Engineer: The target is a bacterial DUF4177 domain-containing protein: MSNQRFEYASVEWLWDSSNLRCNLPNGEEFTRTGTYGEVVTMLTELGSEGWEVASCVANSNWLYWTLKRVIY

The starting binder is a nanobody: QVQLVESGGGLVQPGGSLRLSCVASGFTISTLSQYFMGWFRQAPGKEREGLSLIDMLGDGSTSYSDSVKGRFTISRDNAKNTVYLQMNSLKPEDTAVYYCVALLLGGGTGGEYWGQGTQVTVSS

Predicted complex (target, then binder):
């Protein structure tokens, strides 16, 4: 197998204020407002672009997803 | 289908304690990539307020709203697919209907699911 390389993104959901933030590898970021349903929508959209959830962590007042994508 | 059943609500004096429980069923855990459970509440005339979430997979990381940090503790029993909320130092302002929530992703079950709620009343 050749060495696989990855790039990373993140999704942060402040569940008590309904704020979502997505950070992409080139410094690009965007935000949305919504319940968990919008989180699922955002993760699904990222999935269609090749992103895979690597982990999710709860802390403070937020949930935080780390996503990875193979660089070819 | 996903079911959540809360218990443990009731009447308590200010400064007292209660422990809520919620049992989840109706879905296959092994197909999930994300699975959180937790608690929200709603007082009369107010918006529903999130309190705490716990990761039901992995190491059990927790998240709390600022309004309940230090007074409420969430915990889990994975073998029973159950989440608990220990509520200490209760105040009249904690009077509300408390709802269990499950946040799922994977296995065709993505979304949020709610229990029917249990009343907590804090009054002298």
């Amino acid at each position: 197998m050749s060495n696989q390389r990855f790039e990373y993104a993140s999704v942060e959901w402040l569940w008590d204020s309904s704020n979502l933030r997505c950070n992409l590898p080139n410094g690009e970021e965007f935000t949305r407002t919504g319940t968990y349903g919008e989180v699922v929508t955002m993760l699904t959209e990222l999935g269609s672009e090749g992103w895979e959830v690597a982990s999710c962590v709860a802390n403070s007042n937020w949930l935080y997803w780390t996503l990875k994508r193979v660089i070819y | 289908q996903v079911q959540l059943v809360e218990s443990g609500g009731g009447l308590v004096q200010p400064g007292g304690s209660l422990r809520l429980s919620c049992v989840a069923s109706g879905f296959t855990i092994s197909t999930l990539s994300q699975y959180f459970m937790g608690w929200f509440r709603q007082a009369p005339g107010k918006e529903r307020e999130g309190l705490s979430l716990i990761d039901m997979l992995g190491d059990g990381s927790t998240s709390y709203s600022d309004s309940v940090k230090g007074r409420f503790t969430i915990s889990r029993d994975n073998a029973k697919n159950t989440v608990y909320l220990q509520m200490n130092s209760l105040k009249p302002e904690d009077t509300a209907v408390y709802y269990c929530v499950a946040l799922l992703l994977g296995g065709g079950t993505g979304g949020e699911y709610w229990g029917q709620g249990t009343q907590v009343t804090v009054s002298s």

How does it sit?

Analyst: The structures and all effects on binding are computed, not measured. Numbering is sequential along each chain, with no antibody scheme. The binder's Q34 and F36 in CDR1, with L53 and S61 in CDR2, cover target strand residues C56, A58, L63 and W65 and loop residue W15. Framework S63 and Y64 hydrogen-bond to the target backbone around S60. CDR3 meets the target's W13 and the helix bearing Y36 and V40.

Engineer: What do L103Y and L104V in CDR3 do?

Analyst: Predicted affinity rises sharply, making this mutant the incumbent. Y103 lies against target W13 and Y36 as leucine did, while V104 loses a backbone hydrogen bond to Y36. Framework F40 now meets target W15, and the binder's G50 backbone bonds to target D16. A ring at 103 may suit its aromatic neighbours, but neither change is isolated.

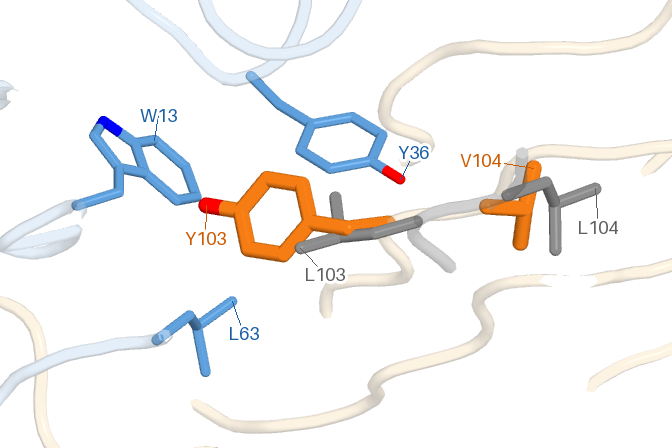
L103Y and L104V, with old side chains gray, new ones orange, and target W13, Y36 and L63 blue. Dashes in these pictures mark polar contacts in a single prediction; the description keeps to bonds found in a majority of the models.

Engineer: Keeping those, what about L53W and D55V in CDR2?

Analyst: Predicted affinity falls steeply, and no reliable pose emerges. L53 nestled against target W15 and L63, while D55 only grazed target C56. Tryptophan may be too bulky there.

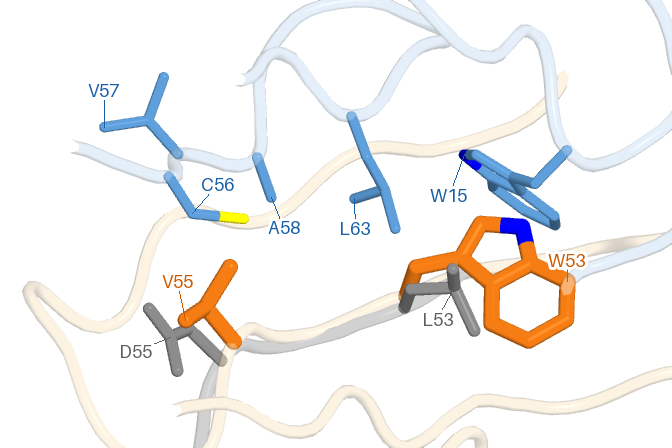
L53W and D55V laid onto the incumbent's pose, near target W15, C56 and L63.

Engineer: And T62F in CDR2 with L105V in CDR3?

Analyst: There is a large fall in predicted affinity. F62 skims the target as threonine did, and residue 105 trades target V40 for Y36. Binder S63 loses its hydrogen bonds to the backbone of target N59, S60 and W62, a plausible source of the cost.

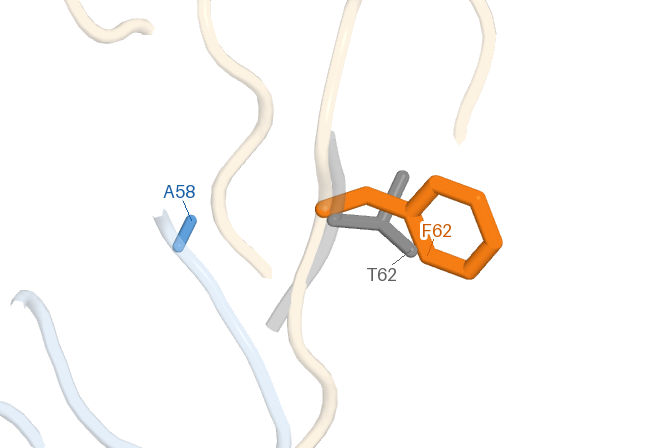
T62F beside target A58.

Engineer: How about S61G and Y103F?

Analyst: Predicted affinity falls, so the incumbent stays. Glycine gives up serine's hydrogen bond to the target's A58 backbone, while F103 still meets target W13 and Y36. The binder's V104 gains a backbone bond to that Y36, but its F40 and G50 let go of target W15 and D16. Either missing hydroxyl could matter.

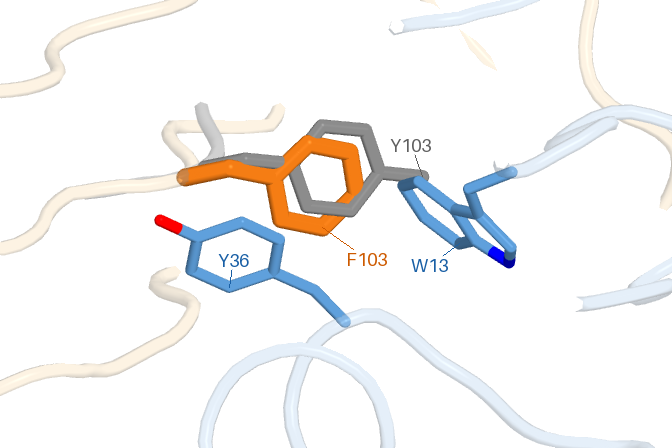
Y103F with target W13 and Y36.

Engineer: What if S61G comes with G110F in CDR3?

Analyst: Predicted affinity rises, and both changes enter the incumbent. Position 110 had no lasting contact and now lays a ring against the target helix at Y36, G37 and V40, while G61 only brushes target A58. Lacking a side chain, G37 probably leaves room for the ring, though the gain belongs to the pair.

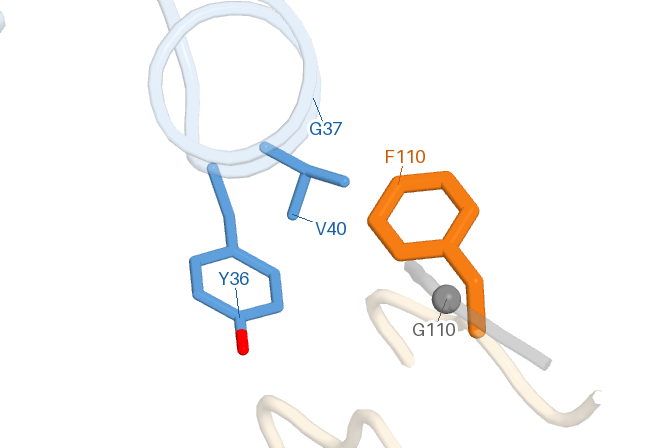
G110F with target Y36, G37 and V40.

Engineer: From there, L53K and T62S?

Analyst: This mutant's predicted affinity falls a long way, and its placement is uncertain. T62 hardly reached the target, so the likelier problem is putting a charge where leucine met the target's hydrophobic W15 and L63.

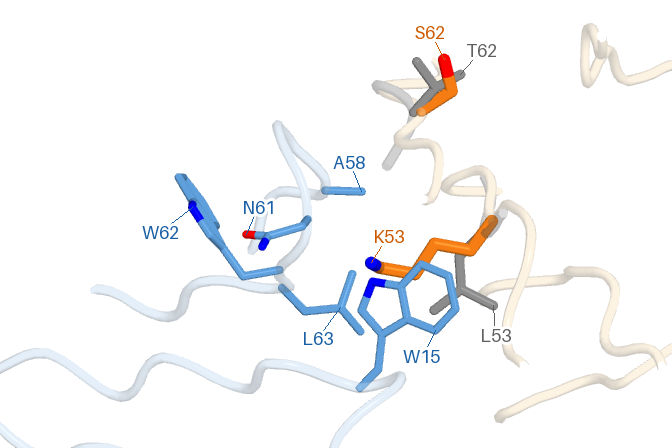
L53K and T62S laid onto the incumbent's pose, near target W15, A58 and L63.

Engineer: What comes of Q34L in CDR1 and E112T in CDR3?

Analyst: A steep fall in predicted affinity, with no dependable pose. In the incumbent, Q34 hydrogen-bonds to target Y36 and W65, whereas E112 just skirts target T35 and Y36. Leucine's side chain cannot make those bonds, which may explain the loss.

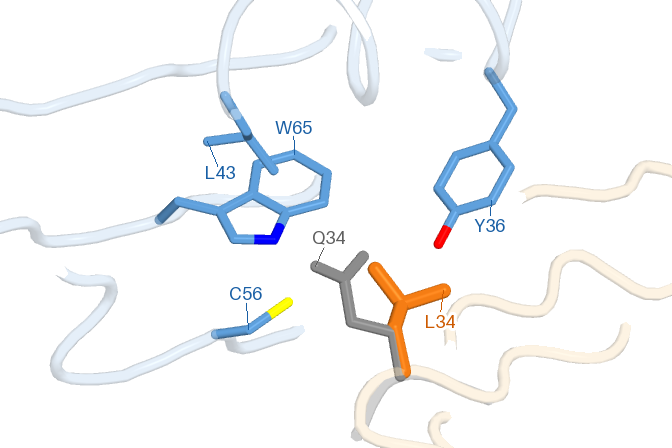
Q34L laid onto the incumbent's pose, among target Y36, L43, C56 and W65.

Engineer: And L53H with Y103L?

Analyst: Predicted affinity falls heavily, and the binder finds no settled position. Histidine brings polarity toward target W15 and L63, and leucine removes the ring beside target W13 and Y36. Both patches may suffer.

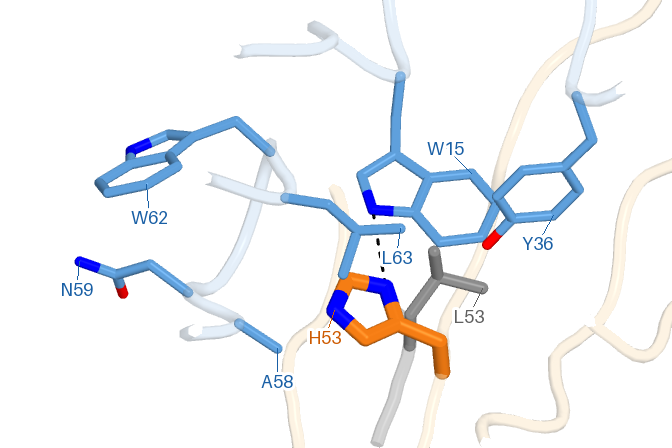
L53H near target W15, A58 and L63.

Engineer: Suppose Y103L is paired with F110G?

Analyst: Predicted affinity falls far below the incumbent's. L103 still reaches target W13 and Y36, but G110 leaves the helix and binder F40 loses target W15. Binder E112 gains contact with target Y36 and a bond to its backbone, apparently too little to replace the rings.

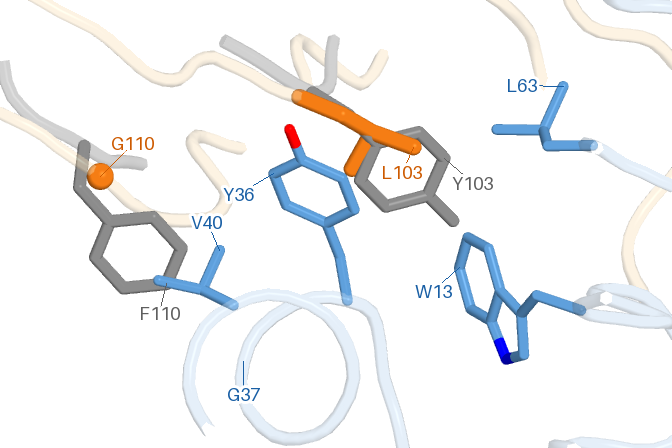
Y103L and F110G with target W13, Y36, G37 and V40.

Engineer: What about the binder's F36Y and Y103R?

Analyst: They bring a large fall in predicted affinity and no trustworthy pose. Binder F36 rested on target C56, A58 and L63, a nonpolar patch where a hydroxyl might lack a partner. Arginine may also fit target W13 and Y36 less well than tyrosine.

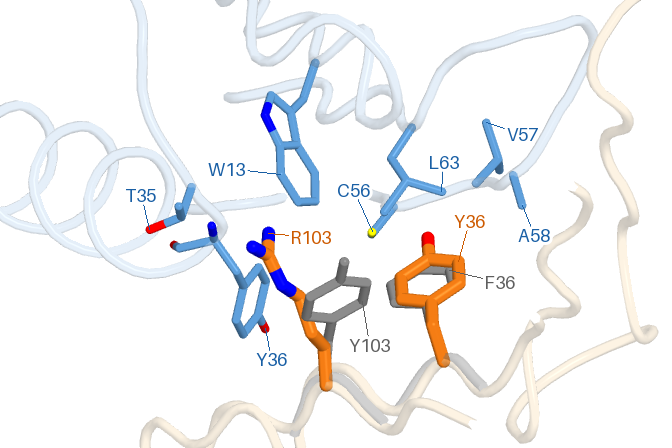
Binder changes F36Y and Y103R laid onto the incumbent's pose, near target W13, Y36, C56, A58 and L63.

Engineer: How do D55R and F110Y fare?

Analyst: Predicted affinity falls sharply, leaving the pose unresolved. D55 had only a glancing contact with target C56, but arginine is longer and reverses the charge. Tyrosine adds a hydroxyl where F110 met the helix. The contacts cannot say which matters.

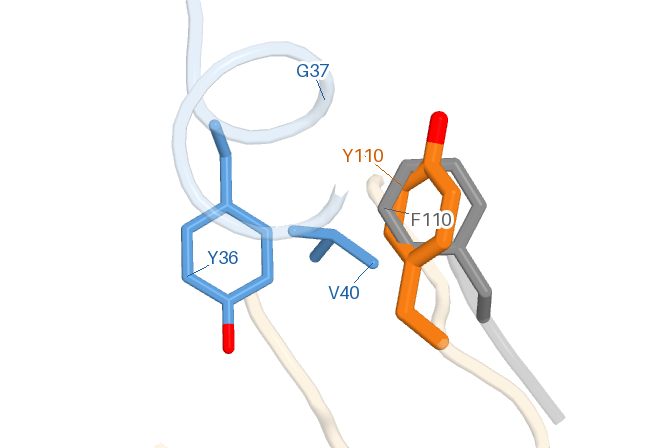
F110Y beside target Y36, G37 and V40.

Engineer: And Y103V with F110L?

Analyst: Again predicted affinity falls a long way, without a credible pose. Both rings touched target Y36, and smaller aliphatic side chains may cover that region too thinly.

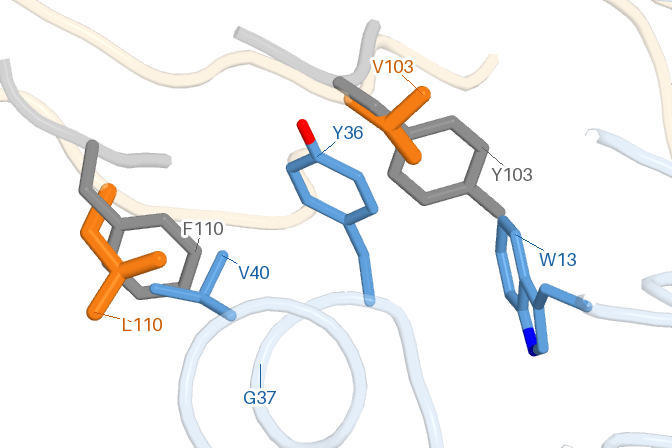
Y103V and F110L with target W13, Y36, G37 and V40.

Engineer: What happens with L53V and F110L?

Analyst: The fall in predicted affinity is large. V53 keeps target W15 but loses L63, and L110 keeps target Y36 and V40 but loses G37. Binder S65 also parts from target D16, although binder E112 bonds to the target's Y36 backbone. Hydrophobic character seems insufficient without the reach.

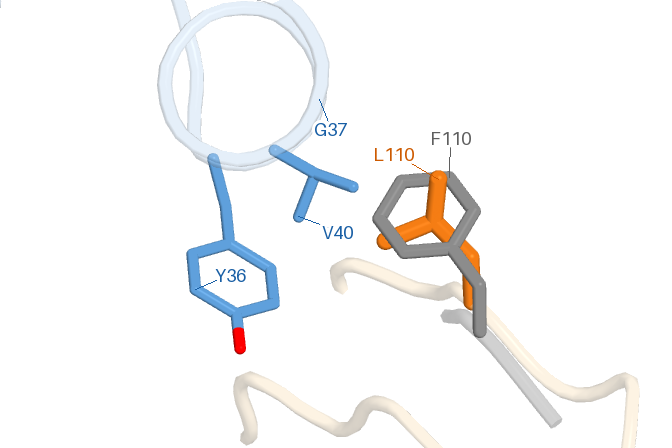
F110L beside target Y36, G37 and V40.

Engineer: What about Q34L with L53I?

Analyst: Predicted affinity falls steeply, and no clear pose forms. As before, leucine cannot supply glutamine's bonds to target Y36 and W65. Isoleucine's branching might also fit target W15 and L63 poorly, but its own effect is unknown.

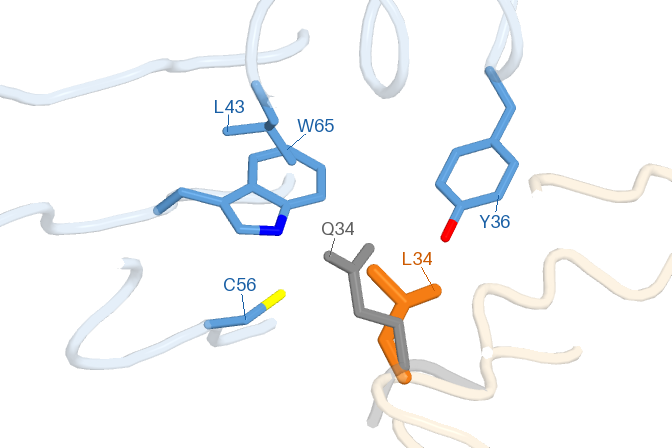
Q34L laid onto the incumbent's pose, with target Y36, L43, C56 and W65.

Engineer: And G61I with T62V in CDR2?

Analyst: For this mutant, predicted affinity falls greatly and the pose is in doubt. Both old residues only brushed the target around A58, so their contacts explain little. The changes might distort the backbone leading into binder S63.

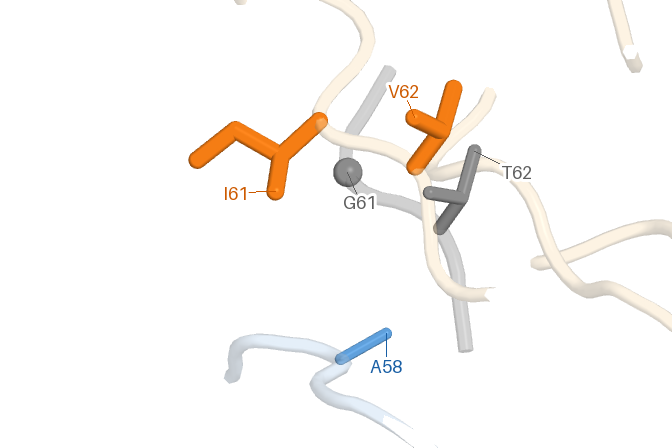
G61I and T62V beside target A58.

Engineer: What does G61I do alongside F110W?

Analyst: Predicted affinity falls by a wide margin. I61 now presses on target A58, and W110 keeps the helix contacts. However, binder F36 and S63 lose target A58, and binder L53 loses target L63. The added bulk may prop the binder away from the strands.

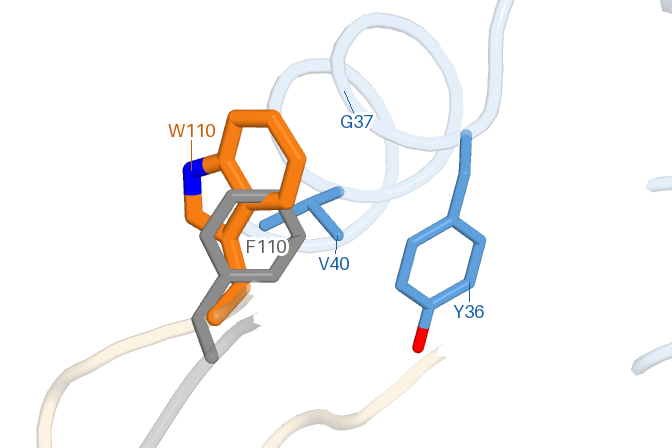
F110W with target Y36, G37 and V40.

Engineer: Which design is best overall?

Analyst: The incumbent carrying S61G, L103Y, L104V and G110F, with a confidently modelled interface and predicted affinity far above the start: QVQLVESGGGLVQPGGSLRLSCVASGFTISTLSQYFMGWFRQAPGKEREGLSLIDMLGDGGTSYSDSVKGRFTISRDNAKNTVYLQMNSLKPEDTAVYYCVAYVLGGGTFGEYWGQGTQVTVSS

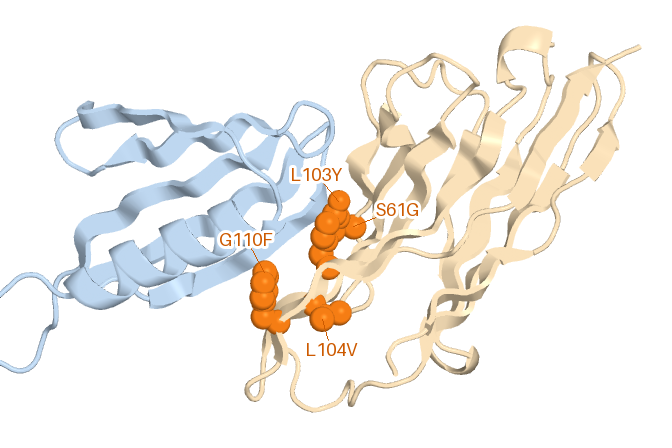
The whole final complex, target pale blue and binder pale orange, with side chains that differ from the start as orange spheres.

Engineer: So what does this target want from a binder?

Analyst: The predictions favor aromatic rings in CDR3: tyrosine at 103 against target W13 and Y36, and phenylalanine at 110 over target Y36, G37 and V40, with binder L105 also on V40. Against the strands and W15, they favor phenylalanine at binder position 36 and leucine at 53. The binder's Q34 supplies hydrogen bonds to target Y36 and W65, its S63 and Y64 hold the backbone around target S60, and its F40, G50 and S65 cover the target's W15 and D16 loop.

Because the changes come in pairs, preferences at single positions are inferences. Still, the predictions favor keeping binder position 61 small and avoiding leucine at 34, charge or altered size at 53, aliphatic replacements at 103 and 110, and anything that disturbs the hydrogen bonds of S63.